Biochemist: The target is a DUF427 domain-containing protein from Actinomycetota: MRPTPDPTRPGQESVWDYPRPPALVPSSELVKVWFGGELIAETHSSFRVLETSHAPAYYLPNSDVSPGVVHANDNTSWCEFKGIARYGDLVVGDEISPNACWWYPEPSPGYEELIDTMSFYPQRVSECEVDGETVTPLPSAFYGDWPTSRITGPYKGAPGTEGW

The starting minibinder is: QEELIRQLIKLMKEAFEADDIPSLKELKKEAEKLKEEVKDHEHAEFILKQIIKILEMKESGEAKNYRMDGP

This is the structural model for those sequences.
Amino acid sequence: MRPTPDPTRPGQESVWDYPRPPALVPSSELVKVWFGGELIAETHSSFRVLETSHAPAYYLPNSDVSPGVVHANDNTSWCEFKGIARYGDLVVGDEISPNACWWYPEPSPGYEELIDTMSFYPQRVSECEVDGETVTPLPSAFYGDWPTSRITGPYKGAPGTEGW
Amino acid sequence: QEELIRQLIKLMKEAFEADDIPSLKELKKEAEKLKEEVKDHEHAEFILKQIIKILEMKESGEAKNYRMDGP
């Protein structure tokens, strides 16, 4: 059952206007990720994944992520559209965040531009920023979506929204 | 065909849940039987390829499950 979308103002987009299968859209927005007191990623060359009911996730080129911070682990998941995901822990000094980032090493057709990129769970890092705006992490622990003031919901992720 | 996709999603769930080598090998046999059924259905072919990949990764010890529905 589809909820009633929140209204939008000029400059906003509703997640309920996003497609399924998801769209992959390049972005020149300034994206920063902070963890352990460090700026661990910064790029003007991200991709936004736009999927119905989800705030966008931002995928950053691996080359714009600090070397030595991401430690691949044994965890996997599967997205029907994007393929098999692998996961990494973040380590900066004594600070460790398990399963804080993910990537698709062999993405499904149509998503090849995700090769050599990764995304981060905003709730599992210190801060994600988009064009100077701090991302407010969703209360859900399941999705790594990046809601900002540009985006309106309601968003999938809370109990009872599994069919969204 | 929607029924074929549902069958493949069910098989992927079984692949994620399996935790012993005999079960992984049996699921791989089941997946191999579907190769002709997915022929000429691009989306189904990819899901089947990914099922086989997951089973092989688990059999080799390369990967463990985190969750079925990825980000």

All the structures and binding effects here come from computation, not measurement.

Is the binder mutant with p.Lys49Gly, p.Arg67Met and p.Asp69Glu expected to have higher affinity?

Structural biologist: No, a decrease is expected from the baseline, our starting design. In the binder's tail, Met67 trades arginine's packing on target Phe142 for Ser77 and Tyr87, and Glu69 hydrogen-bonds to target Tyr143. But binder Ile9 and Gln50 lose contacts with target Trp78. Position 49 makes no lasting contact, though glycine may weaken its helix.

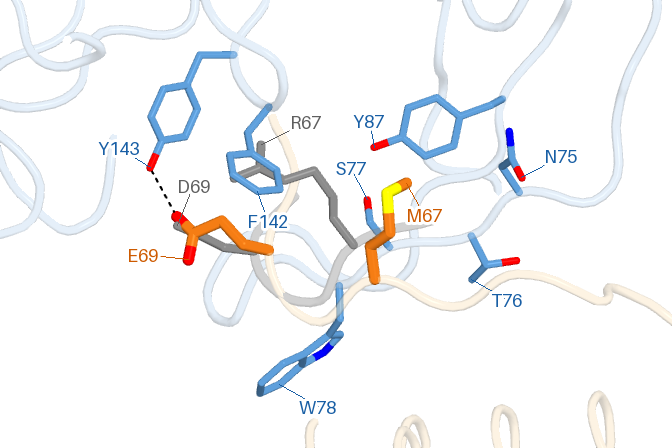
Binder p.Arg67Met and p.Asp69Glu near target Ser77, Tyr87, Phe142 and Tyr143, with old side chains gray, new ones orange and target residues blue. In every panel, a dashed line is a polar contact in that particular model; the discussion ignores those that don't recur across predictions.

Biochemist: Is p.Phe46Leu with p.Asp69Trp and p.Gly70Ser predicted to improve on the baseline?

Structural biologist: No, it is a large step backward. Leu46 still rests on target Ser108 and Pro109, and Trp69 reaches target Phe142. Ser70, however, gives up glycine's backbone pairing with target Trp78 and bonds to the Cys79 backbone instead. Binder Phe16 also leaves target Ser77 and Trp78.

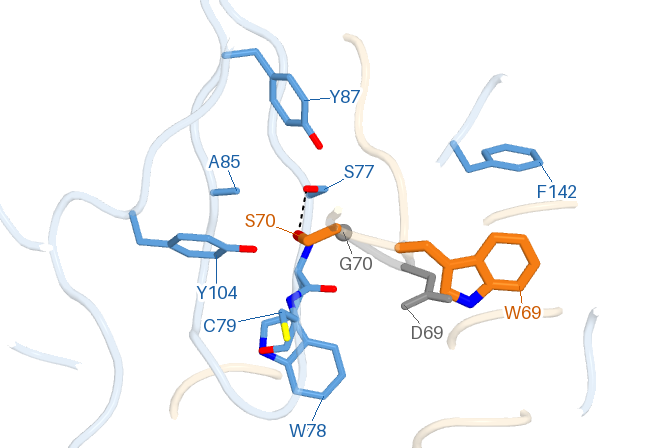
Binder p.Gly70Ser and p.Asp69Trp near target Trp78, Cys79 and Phe142.

Biochemist: True or false: combining p.Met12Asp, p.Phe46Tyr and p.Lys64Met weakens predicted binding.

Structural biologist: True, greatly, and no reliable complex emerges. In the baseline, Met12 lies against target Trp78, Phe46 against Ser108 and Pro109, and Lys64 along Asp74 and Thr76. A charge facing the tryptophan ring could be costly, but the three effects can't be separated.

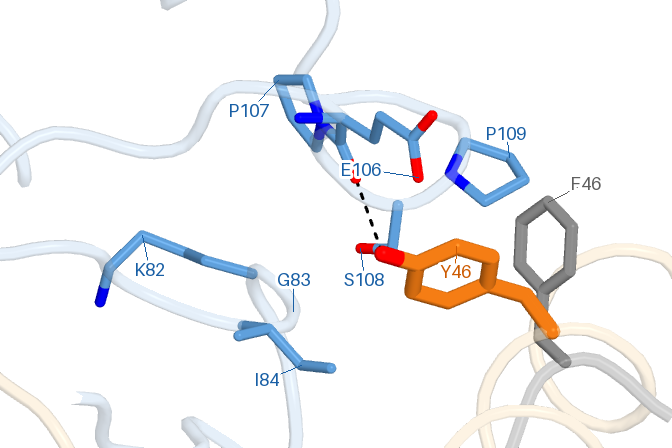
Binder p.Phe46Tyr near target Ser108 and Pro109.

Biochemist: What would you expect from p.Ile47Tyr, p.Tyr66Leu and p.Pro71Val?

Structural biologist: Much weaker binding, likely. Tyr47 still touches target Trp78, but Leu66 loses tyrosine's packing on target Asn75 and Tyr87 and its hydrogen bonds to Thr76 and Arg124. At the tail's tip, Val71 stays on target Trp102 but drops the bond to Tyr104. The tail may be less well anchored.

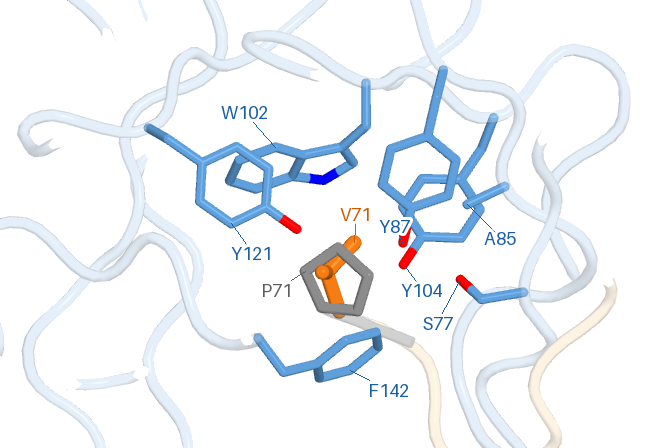
Binder p.Pro71Val near target Trp102, Tyr104 and Phe142.

Biochemist: What's the verdict on p.Phe16Ile, p.Gln50Asp and p.Gly70Ser?

Structural biologist: Unfavorable, with far weaker predicted binding. Ile16, in helix 1, no longer covers target Ser77 and Trp78. Asp50 keeps a hydrogen bond to Trp78, but Ser70 bonds to target Tyr104 instead, and binder Met68 lets go of Trp78 too. Together, these losses plausibly loosen the hold on that target strand.

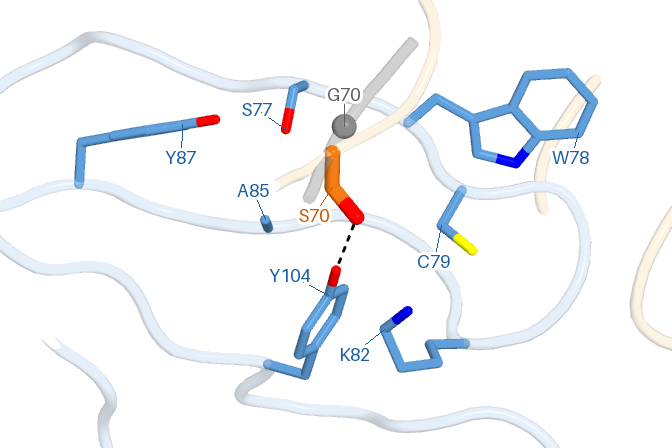
Binder p.Gly70Ser near target Trp78 and Tyr104.

Biochemist: Would p.Asp69Asn help or hurt?

Structural biologist: Neither, really, in the prediction. Aspartate only grazes target Trp78 and Tyr143, and asparagine grazes Trp78, so the charge seems dispensable. Binder His43 comes off target Glu80 without evident cost.

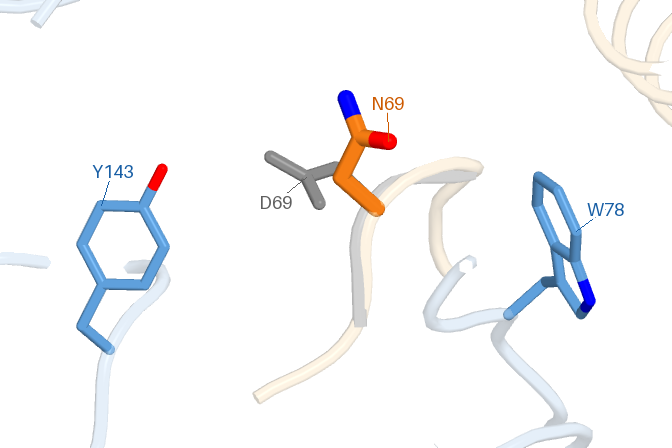
Binder p.Asp69Asn near target Trp78 and Tyr143.

Biochemist: Is p.Gln50Asn expected to increase affinity?

Structural biologist: Yes, an increase is expected, and this mutant becomes the baseline. From helix 3, glutamine hydrogen-bonds to target Trp78 and Ser108 and touches Ile84. Asparagine gives up Ser108, keeps the others and also packs against Trp78. The shorter amide may let the helix settle better: binder His43 now hydrogen-bonds to target Glu80, and Phe46 reaches target Gly83.

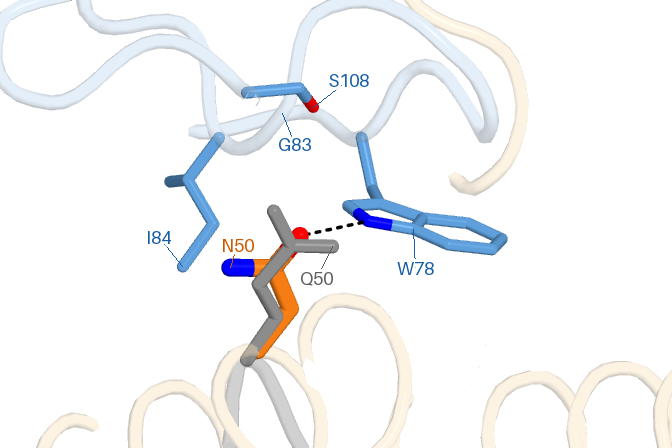
Binder p.Gln50Asn near target Trp78, Ile84 and Ser108.

Biochemist: Are p.Phe16Tyr, p.Tyr66His and p.Met68Tyr together a predicted improvement?

Structural biologist: No, a major setback, with no dependable binding arrangement. Phe16 and Met68 both lie against target Trp78 in the baseline, where Tyr66 only brushes target Thr76. Added hydroxyls might suit that nonpolar patch poorly, though no single mutation can be blamed.

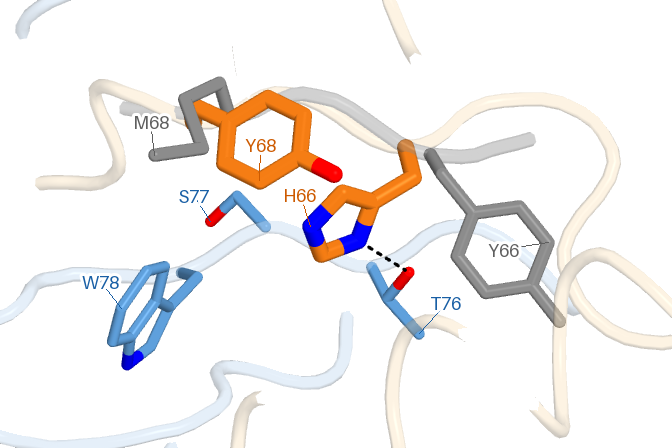
Binder p.Tyr66His and p.Met68Tyr near target Thr76, Ser77 and Trp78.

Biochemist: True or false: the mutant with p.Phe16Ile, p.Tyr66Val and p.Gly70Ala is predicted to bind less tightly.

Structural biologist: True, much less. Ile16 keeps target Trp78 but loses Ser77, and Val66 still only skims Thr76. Ala70 touches target Ser77 and Cys79 at the expense of backbone pairing with Trp78. New salt bridges, from binder Lys13 and Lys49 to target Glu80 and Glu106, apparently don't compensate.

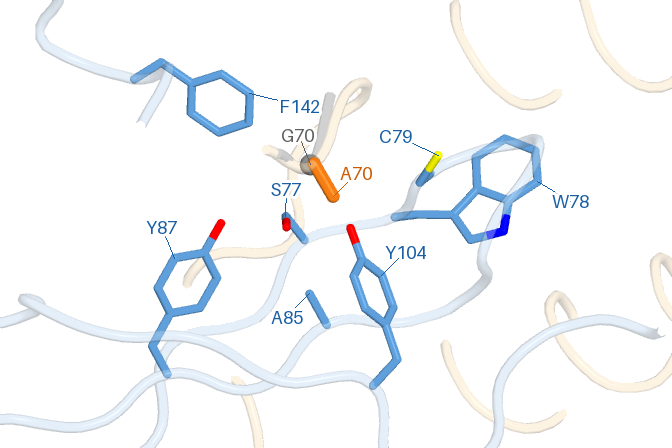
Binder p.Gly70Ala near target Ser77, Trp78 and Cys79.

Biochemist: What would you expect with p.Phe16Ile, p.Asp69Trp and p.Pro71Ile?

Structural biologist: Probably far weaker binding; the binder finds no convincing placement. The mutations remove Phe16's ring from target Trp78, add bulk at the lightly engaged position 69, and replace the proline resting on target Trp102. Disturbing helix and tail together may be too much.

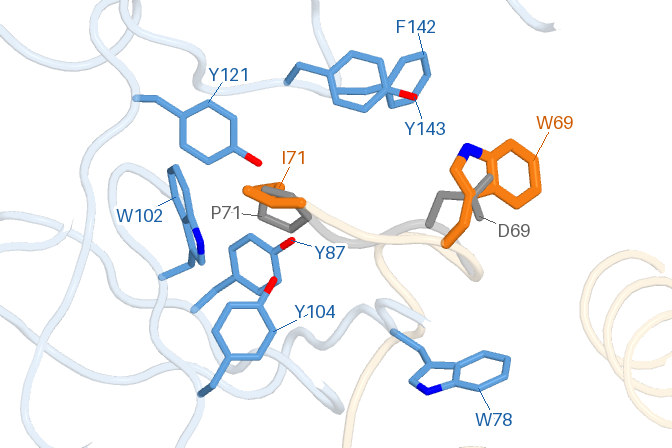
Binder p.Pro71Ile and p.Asp69Trp near target Trp78, Trp102 and Tyr104.

Biochemist: And the verdict on p.Asp69Gly?

Structural biologist: Indifferent, with no real change predicted, so Asp69 stays. Glycine picks up a backbone hydrogen bond to target Trp78 while binder Met68 loses its own, which looks like an even exchange.

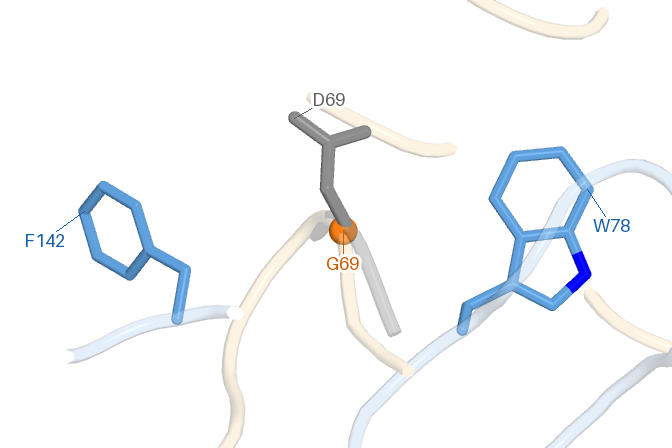
Binder p.Asp69Gly near target Trp78 and Phe142.

Biochemist: Would p.Asn50Phe help or hurt?

Structural biologist: It is predicted to hurt badly, leaving no trustworthy complex. Asn50 fits against target Trp78 and Ile84. A phenyl ring can't replace its hydrogen bond and probably crowds the site.

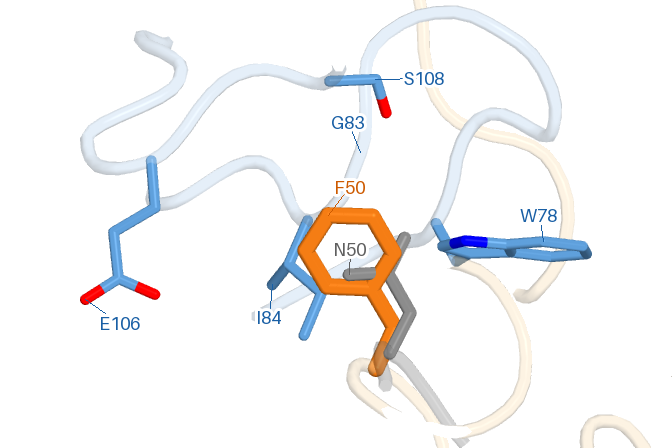
Binder p.Asn50Phe near target Trp78 and Ile84.

Biochemist: Should p.Asn50Thr raise the predicted affinity?

Structural biologist: No, a steep fall is expected. Threonine still touches target Trp78 and Ile84 but loses the hydrogen bond, and binder Phe16 slips off Ser77 and Trp78. Being small and polar isn't enough; the amide's reach and shape seem to matter.

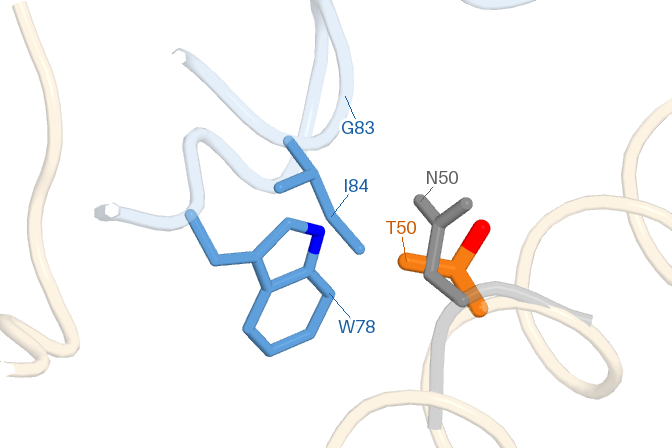
Binder p.Asn50Thr near target Trp78, Gly83 and Ile84.

Biochemist: Is p.Asn50Trp predicted to be an improvement?

Structural biologist: No, it is far worse, and its position on the target is unresolved. Tryptophan can donate a hydrogen bond, but is presumably too bulky for asparagine's place beside target Trp78 and Ile84.

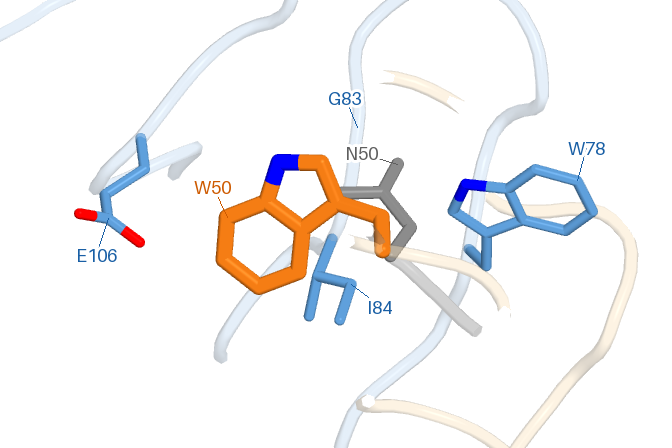
Binder p.Asn50Trp near target Trp78, Ile84 and Glu106.

Biochemist: True or false: p.Phe16Lys binds less tightly than the baseline.

Structural biologist: True, as modelled. Phenylalanine packs against target Ser77 and Trp78, whereas lysine hardly reaches them. This lone mutation suggests that a broad nonpolar ring suits the spot better than a flexible, charged chain.

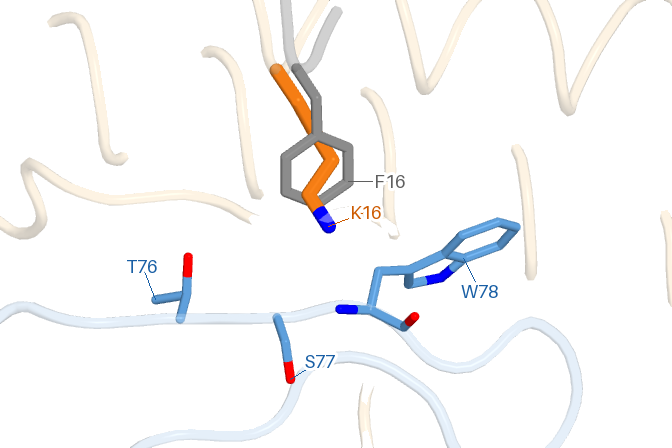
Binder p.Phe16Lys near target Ser77 and Trp78.

Biochemist: What would you expect from p.Glu62Asp, p.Lys64Ser and p.Gly70Tyr?

Structural biologist: Weaker binding, likely. Asp62 preserves the salt bridge to target Arg86, and Ser64 keeps its backbone bond to target Asp74 but not the packing. Tyr70 reaches target Glu51 and Cys79, while positions 68 and 70 both lose backbone pairing with Trp78, which may outweigh the gain.

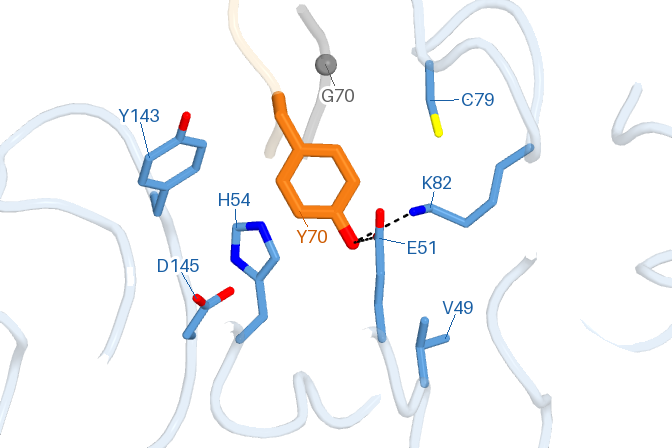
Binder p.Gly70Tyr near target Glu51 and Cys79.

Biochemist: What's the verdict on p.Phe46Trp, p.Ile54Leu and p.Ala63Asn?

Structural biologist: Strongly unfavorable for predicted binding. Trp46 stays on the target's Pro107 to Pro109 loop but loses Gly83. Leu54 adds target Trp78 to its Ile84 contact, and Asn63 hydrogen-bonds to target Thr76. Yet binder Phe16 leaves Ser77 and Trp78, and His43 loses its bond to target Glu80, perhaps because the helices shift.

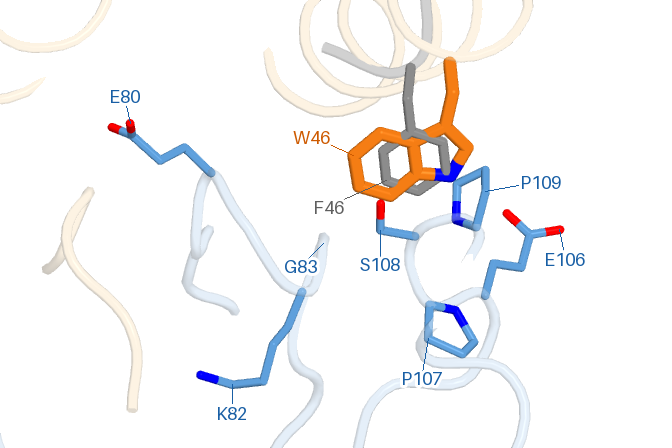
Binder p.Phe46Trp near target Gly83, Pro107, Ser108 and Pro109.

Biochemist: Would p.Gln1Asn, p.Glu17Asp and p.Met68Phe help or hurt?

Structural biologist: They are predicted to help, and all three are kept. Positions 1 and 17 make no persistent target contact before or after. Phe68 retains methionine's backbone bond and packing with target Trp78, while binder Arg67 gains a bond to the target Phe142 backbone and Phe46 leaves Pro109. A ring may fit Trp78 better, but that mutation is never isolated.

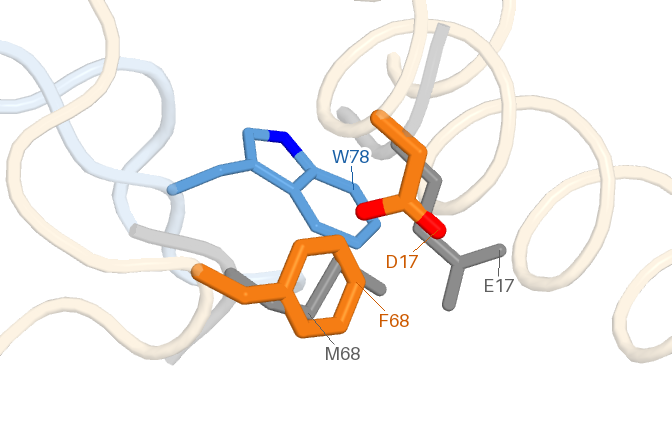
Binder p.Met68Phe and p.Glu17Asp, with target Trp78.

Biochemist: Which design is best overall?

Structural biologist: That one, carrying p.Gln1Asn, p.Glu17Asp, p.Gln50Asn and p.Met68Phe. It has a confidently modelled interface and far better predicted binding than the start: NEELIRQLIKLMKEAFDADDIPSLKELKKEAEKLKEEVKDHEHAEFILKNIIKILEMKESGEAKNYRFDGP

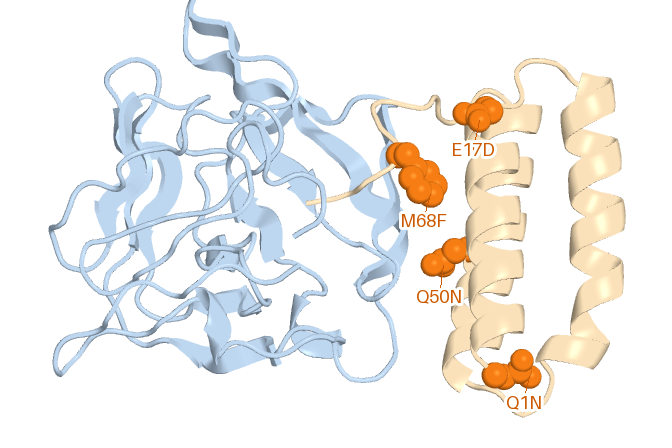
The final complex, with the target pale blue, the binder pale orange and side chains that differ from the start as orange spheres.

Biochemist: So what does this target want from a binder?

Structural biologist: The predictions favor surrounding target Trp78 with nonpolar side chains: binder Ile9, Met12, Phe16, Ile47 and Phe68. Position 50 does best as asparagine, hydrogen-bonding to Trp78. Along helix 3, His43 bonds to target Glu80, Phe46 covers Gly83, Pro107 and Ser108, Ile54 meets Ile84, and Met57 meets Arg86.

They also favor a tail whose backbone pairs with target Asp74, Thr76 and Trp78, with Tyr66 reaching target Tyr87 and Arg124, Arg67 on Phe142 and Pro71 on Trp102. Position 69 tolerates asparagine or glycine. Avoid aromatic rings or threonine at 50, and lysine at 16. Gly70 is probably worth keeping too: every replacement loses its pairing with Trp78, though always alongside other mutations.